Substitutions in a nanobody designed against a Streptomycetaceae DNA-binding protein

The target is a DNA-binding protein from Streptomycetaceae, with the sequence: MTAKATRKAAIPTQAAPPSIESLERLTPERVVELGLTTHTASTLKKKAQRHQIHHHREGGVPTGRIYFTREDCAKNTAAEAFGPVALSA

The starting nanobody binder, numbered sequentially along its chain, is: QVKLEESGGGLVQAGRSLRLSCAASEHLSSLDALGWFRQAPGKERESVAVIIWVGDITSYADSVKGRFTISRDNAKKTLYLQMNSLKPEDTAVYYCAAARYRGRRNSSWGQGTQVTVSS

The two are predicted to dock like this:
């Protein structure tokens, strides 16, 4: 049985559960699970705390939980793959 | 080492479109990251668009968002950059790049193709 809460082709689909299932806000653990990094979740958190990778904070405040967008993951992967010349600033 | 060769550059009037192609010597699916970069005279090389192996996960420079689209055709071993609504500020040498970062990290770059946008 497809537990399809979604109908991809014909209509706009509601995503599954209301939680952060959206790939717009990925926890460090979810980034690792999805294969979007070579780092562990602990390493991602440390690098984000040190402002060494692209990330976001809930509420935009320093004490907010760390999360990553897909764009953050693409930028971080590109920086590791191509070096700092590609992503300076 | 993957070999990359850009084509499709040239002189184009502002507001027009141009599509760059990058032919690779191997299937793009064997690469972890692919991208387009550019370098204008007197400036540092900058990222224009990147795409990573997880399908259509892409990132664009803010200056090109909504105008440029990166895409790939694995059967043709070709990476594309569709450049719409070109501006004189887009004038640069455009480079194709590919990299693996899982296992032994290395990156390969094309020799570049000139894009000149005139009013």
């Amino acid at each position: 049985m497809t537990a399809k809460a979604t109908r991809k082709a014909a209509i706009p689909t509601q995503a599954a559960p209301p939680s952060i299932e959206s790939l717009e806000r990925l926890t460090p653990e979810r980034v690792v699970e999805l294969g979007l990094t070579t780092h562990t979740a602990s390493t991602l958190k440390k690098k984000a705390q040190r402002h060494q990778i692209h990330h976001h904070r809930e509420g935009g405040v320093p004490t907010g939980r760390i999360y990553f967008t897909r764009e953050d993951c693409a930028k971080n992967t590109a920086a590791e793959a191509f070096g700092p010349v590609a992503l300076s600033a | 080492q993957v070999k990359l060769e850009e084509s499709g550059g040239g002189l184009v009037q502002a507001g027009r479109s141009l599509r760059l192609s990058c032919a690779a010597s191997e299937h793009l699916s064997s690469l972890d990251a692919l991208g387009w970069f550019r370098q204008a005279p007197g400036k540092e090389r900058e990222s224009v668009a990147v795409i990573i192996w997880v399908g259509d996960i892409t990132s664009y420079a803010d200056s090109v968002k909504g105008r440029f689209t990166i895409s790939r055709d694995n059967a043709k071993k070709t990476l594309y950059l569709q450049m719409n609504s070109l501006k004189p500020e887009d004038t640069a040498v455009y480079y194709c790049a590919a990299a693996r970062y899982r296992g032994r990290r290395n990156s390969s770059w094309g020799q570049g193709t000139q894009v000149t946008v005139s009013s």

All structures and effects on binding are computed, and none has been measured.

The first design changes L to M at position 34 in CDR1, and Y to T at 101, R to S at 102 and R to G at 105 in CDR3. Predicted binding improves. Binder Y101 gives up its contacts with target T38, T77 and A81, and R105 its hydrogen bond to the target E80 backbone, while M34 stays marginal. The binder repositions, with its S59 now hydrogen-bonding to target E71 and its S107 meeting target F82. Smaller CDR3 side chains may permit a better seating, though no substitution is isolated. This design becomes the parent sequence.

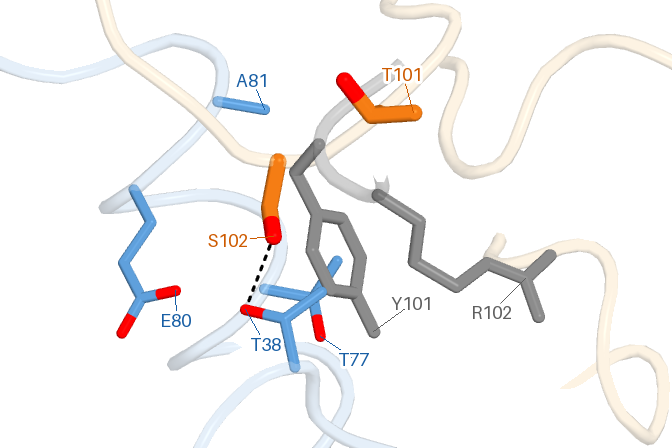
Y to T at position 101 and R to S at 102 near target T38, T77, E80 and A81, with old side chains gray, new ones orange and target residues blue. Here and below, any dashes link polar atoms that lie close in one sampled model; the text counts only contacts that most of the models share.

Swapping in I to L at position 52 and V to R at 54, both in CDR2, is expected to weaken binding. Binder L52 keeps the contacts with target A74 and T77, but R54 meets target G35 where valine lay against L36, and the binder moves. Losing that hydrophobic pairing may be the cost. The parent sequence is kept.

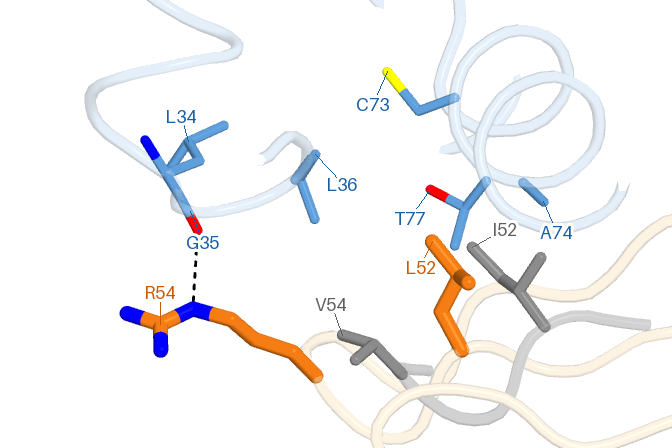
I to L at position 52 and V to R at 54, with target G35, L36, A74 and T77.

Two changes are made to the binder: A to I at position 33 in CDR1 and W to L at 53 in CDR2. The computed outcome is an improvement. Binder A33 reached only target F82, whereas I33 also covers T77 and A78 on the same helix. Position 53 has no lasting contact before or after, so better filling at 33 is the likelier cause. Binder V50 and I52 gain contacts as V54 and S59 lose some. Both substitutions are carried forward.

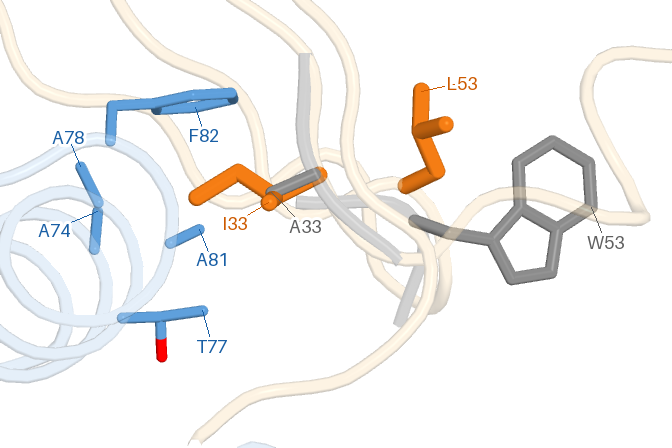
A to I at position 33 and W to L at 53, with target T77, A78 and F82.

Taken together, I to D at position 33, G to D at 35, A to S at 98 and N to H at 106 appear to disfavor binding strongly in the model. No reliable complex emerges, so the new contacts are unknown. Of the replaced residues, only binder I33 had substantial contact, and a carboxylate there would plausibly suit target A78 and F82 poorly. The parent sequence stands.

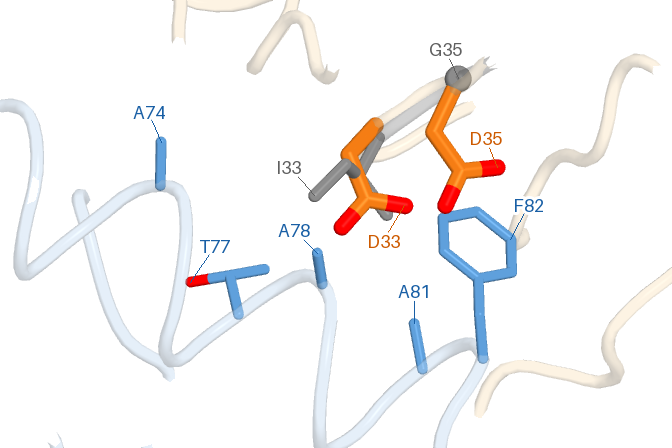
I to D at position 33 and G to D at 35, overlaid on the parent pose near target T77, A78 and F82.

With I to P at position 33, S to D at 59, A to Q at 97 and S to L at 107, predicted binding suffers greatly. Again the binder cannot be placed with confidence. Binder I33, A97 and S107 all bordered target F82, and D59 could bring negative charge near target E71, so several causes are possible. None of these substitutions is kept.

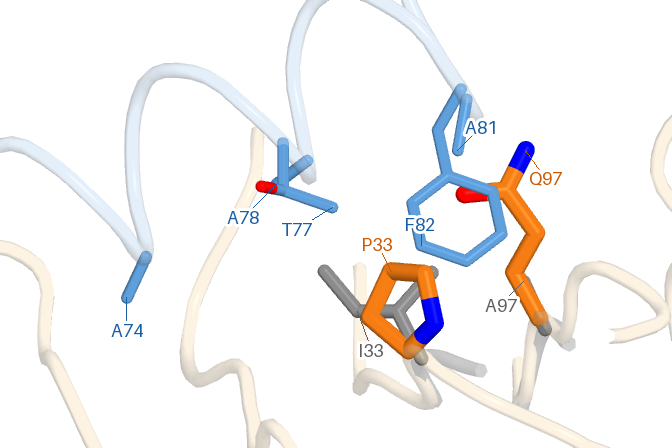
I to P at position 33 and A to Q at 97, overlaid on the parent pose near target A78 and F82.

Swapping in I to L at position 52 alone is expected to make a much stronger binder. Binder L52 keeps target C73, A74 and T77 and adds L36. The binder settles differently, restoring close contact between its S59 and target E71. Leucine branches farther from the backbone, which may help it bridge the target's helix and loop. The earlier decline therefore points toward R54, although the parent sequence then differed. L52 is carried forward.

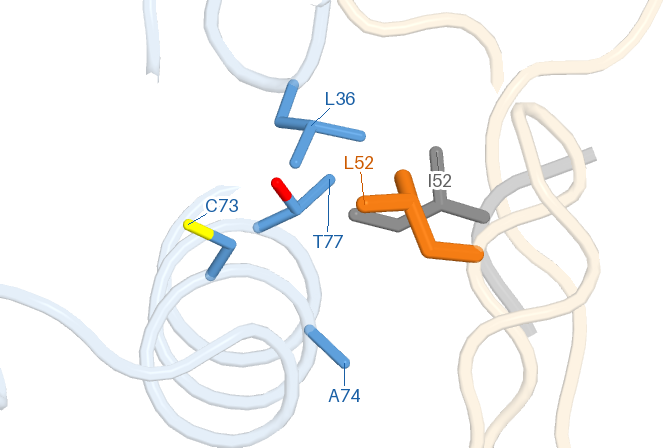
I to L at position 52, with target L36, C73, A74 and T77.

One change is made in CDR1: D to Y at position 32. The computed outcome is essentially no change. Binder D32 had no lasting contact, whereas Y32 hydrogen-bonds to the backbone of target G35 and T37 and rests against T38 and T77. Binder S102 also gains hydrogen bonds to target T38 and A81. These contacts do not explain the flat result, and the parent sequence is retained.

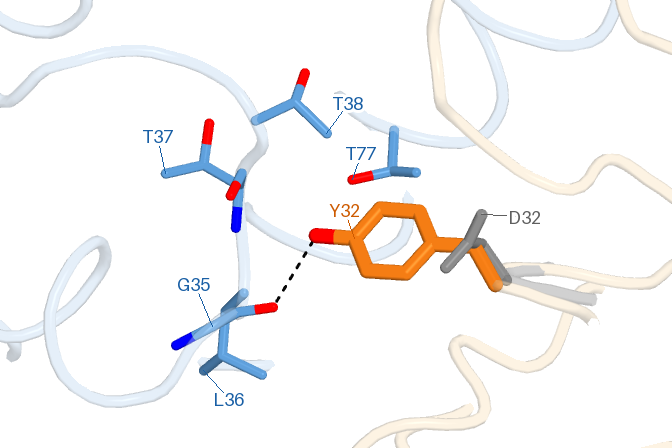
D to Y at position 32, with target G35, T37, T38 and T77.

Taken together, D to Y at position 32 and I to P at 57 in CDR2 appear to favor binding in the model. Binder Y32 makes the same contacts as before, and P57, like isoleucine, lies against target L36 and R70. The binder adjusts its position, and its S102 hydrogen-bonds to target T38. Since Y32 alone was neutral, the gain seems to need proline, which may stiffen CDR2 in a suitable shape. Both substitutions enter the parent sequence.

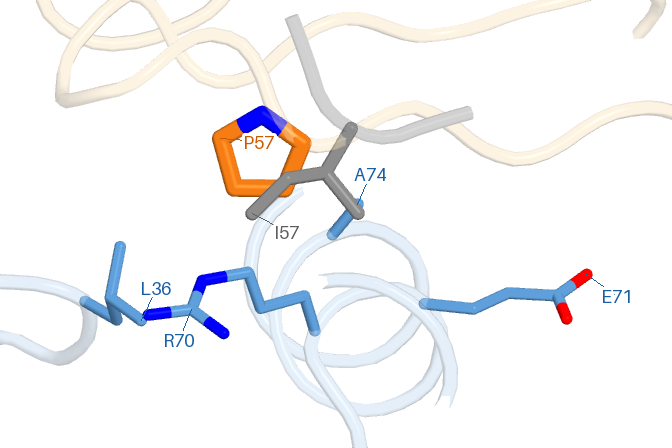
I to P at position 57, with target L36, R70, E71 and A74.

With S to F at position 102 and R to D at 104, both in CDR3, predicted binding suffers. Binder S102 hydrogen-bonded to target T38 and E80 and, backbone to backbone, to A81. F102 lacks the hydroxyl and keeps none of these bonds. D104 loses the arginine's faint contact with target E80, and binder A99 leaves target F82. The lost hydrogen bonds are a likely cause, and the design is set aside.

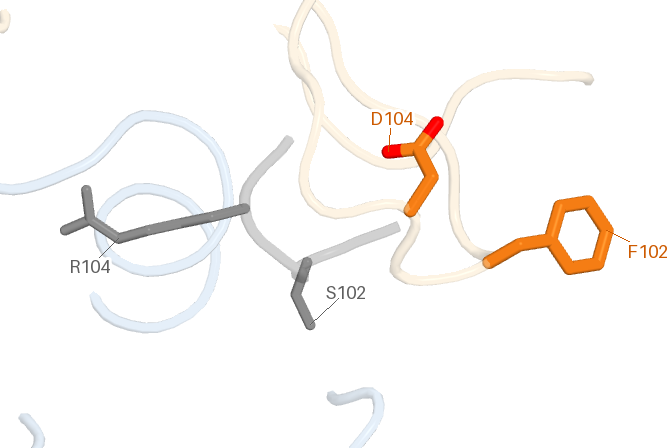
S to F at position 102 and R to D at 104, with no target residue close enough to be drawn.

Swapping in I to V at position 33 and P to I at 57 is expected to leave a weaker binder. Binder V33 still meets target T77, A78 and F82, and I57 still meets target L36 and R70. The contacts do not account for the decline, though it fits a preference for proline at 57. The parent sequence is unchanged.

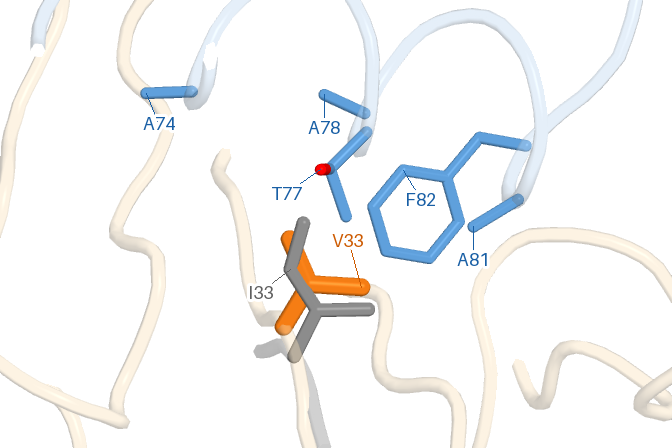
I to V at position 33, with target T77, A78 and F82.

Two changes are made: I to L at position 33 and G to P at 103 in CDR3. The computed outcome is a decline. Binder L33 keeps the partners of isoleucine, but P103 loses glycine's light contact with target E80 and A81. Neighboring binder S102 loses its hydrogen bond to target T38, while a few contacts form elsewhere. Proline may distort CDR3, although a poorer fit of leucine cannot be excluded. Neither is kept.

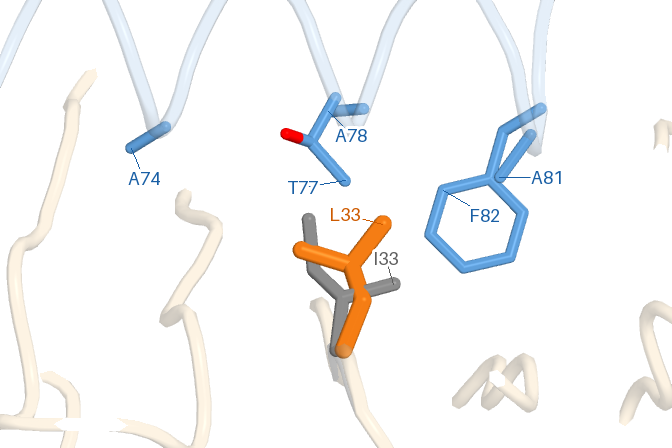
I to L at position 33, with target T77, A78 and F82.

Taken on its own, I to V at position 33 appears to be binding-neutral in the model. Binder V33 covers target T77, A78 and F82 as isoleucine does, so the extra carbon seems dispensable. This implicates the loss of P57 in the earlier design containing V33. The parent sequence keeps I33.

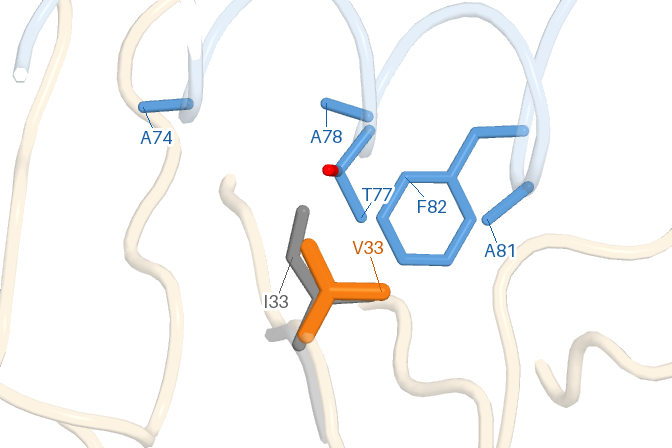
I to V at position 33 alone, with target T77, A78 and F82.

With P to W at position 57, predicted binding suffers greatly. Binder W57 keeps target L36 and R70 and extends to L26 and C73, but binder V54 loses target L36 and binder S102 loses its bond to target T38. The bulky ring may gain its contacts by unsettling the rest of the interface. P57 stays.

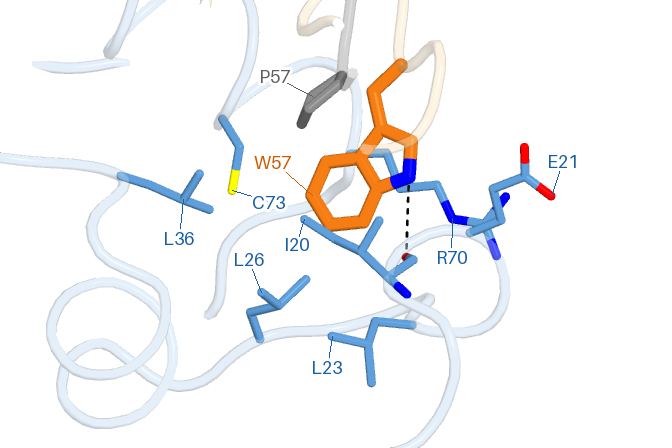
P to W at position 57, with target L26, L36, R70 and C73.

Swapping in I to A at position 33, M to L at 34, P to I at 57 and S to N at 107 is expected to leave a much weaker binder. Binder A33 retains only target F82, Y32 loses target T37 and T38, and V50 loses target A74. Binder K65 also nears the like-charged target K75. L34 and I57 keep their predecessors' contacts, and N107 adds a hydrogen bond to the target A81 backbone. Underfilling at 33 and the loss of proline probably both contribute. The parent sequence stands.

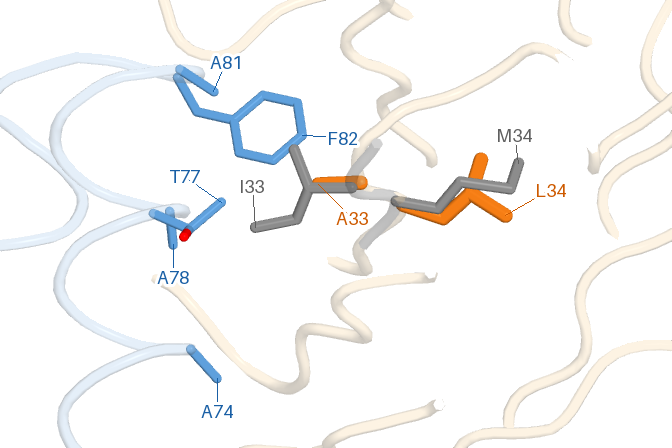
I to A at position 33 and M to L at 34, with target T77, A78 and F82.

One change is made in CDR2: S to E at position 59. The computed outcome is a steep decline. Binder E59 still lies against target E71 and K75, but serine's hydrogen bond to E71 gives way to a close pair of negative charges. Repulsion is the likely cause, and S59 is retained.

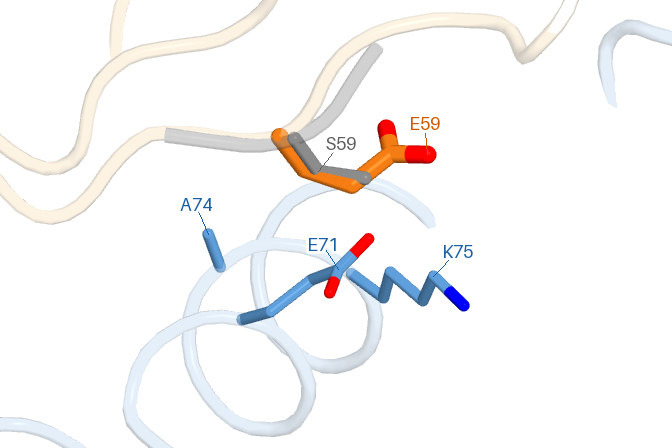
S to E at position 59, with target E71, A74 and K75.

Taken on its own, V to F at position 50 in CDR2 appears to disfavor binding in the model. Binder V50 sat against target A74 and A78, whereas F50 meets A78 and F82. Binder W109 loses target F82, binder S59 loses its bond to target E71, and binder K65 approaches target K75. The ring probably crowds a site already well filled, and V50 stays.

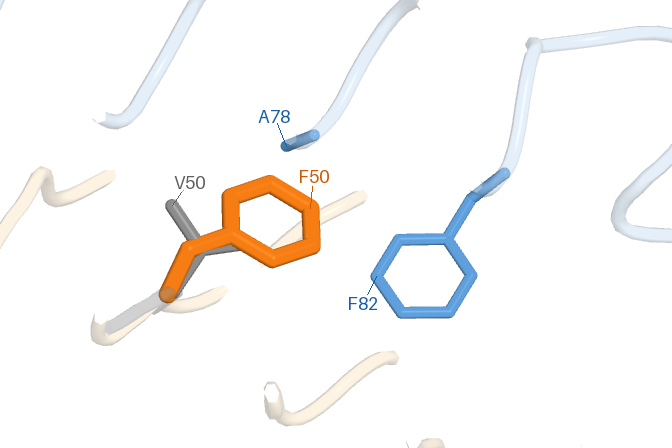
V to F at position 50, with target A78 and F82.

The best design is the parent sequence that acquired Y32 and P57, and it is predicted to bind far better than the starting nanobody: QVKLEESGGGLVQAGRSLRLSCAASEHLSSLYIMGWFRQAPGKERESVAVILLVGDPTSYADSVKGRFTISRDNAKKTLYLQMNSLKPEDTAVYYCAAARTSGRGNSSWGQGTQVTVSS

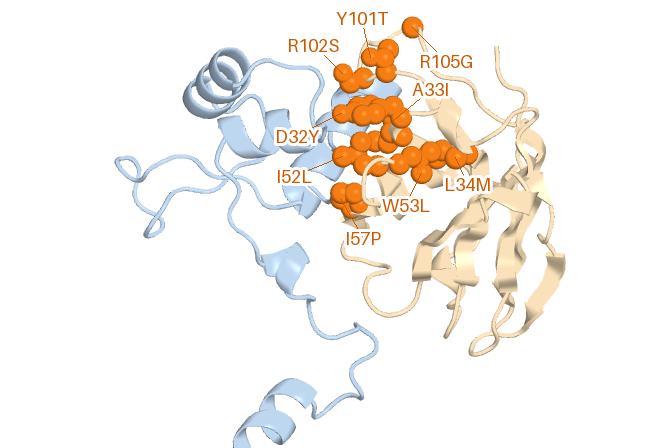
The final complex, with the target pale blue, the binder pale orange and side chains that differ from the start as orange spheres.

The predictions favor a closely fitted, mostly hydrophobic surface against the target helix from R70 to F82 and the loop around L36. Target F82 is surrounded by binder I33, F37, A97, A99, S107 and W109. The binder does best with isoleucine or valine at position 33, valine at 50 and 54, leucine at 52 and proline at 57. Serines at binder positions 59 and 102 supply hydrogen bonds to target E71 and to T38 and E80, respectively, and binder K65 forms a salt bridge with target E71. Binder Y32 engages the target loop but brings no predicted gain alone.

The predictions disfavor large aromatic residues at binder positions 50 and 57 and negative charge at 59. Less certainly, because other substitutions accompanied them, they argue against alanine, aspartate or proline at 33, arginine at 54, phenylalanine at 102 and proline at 103. Added contacts alone do not ensure better predicted binding, particularly when they displace existing ones.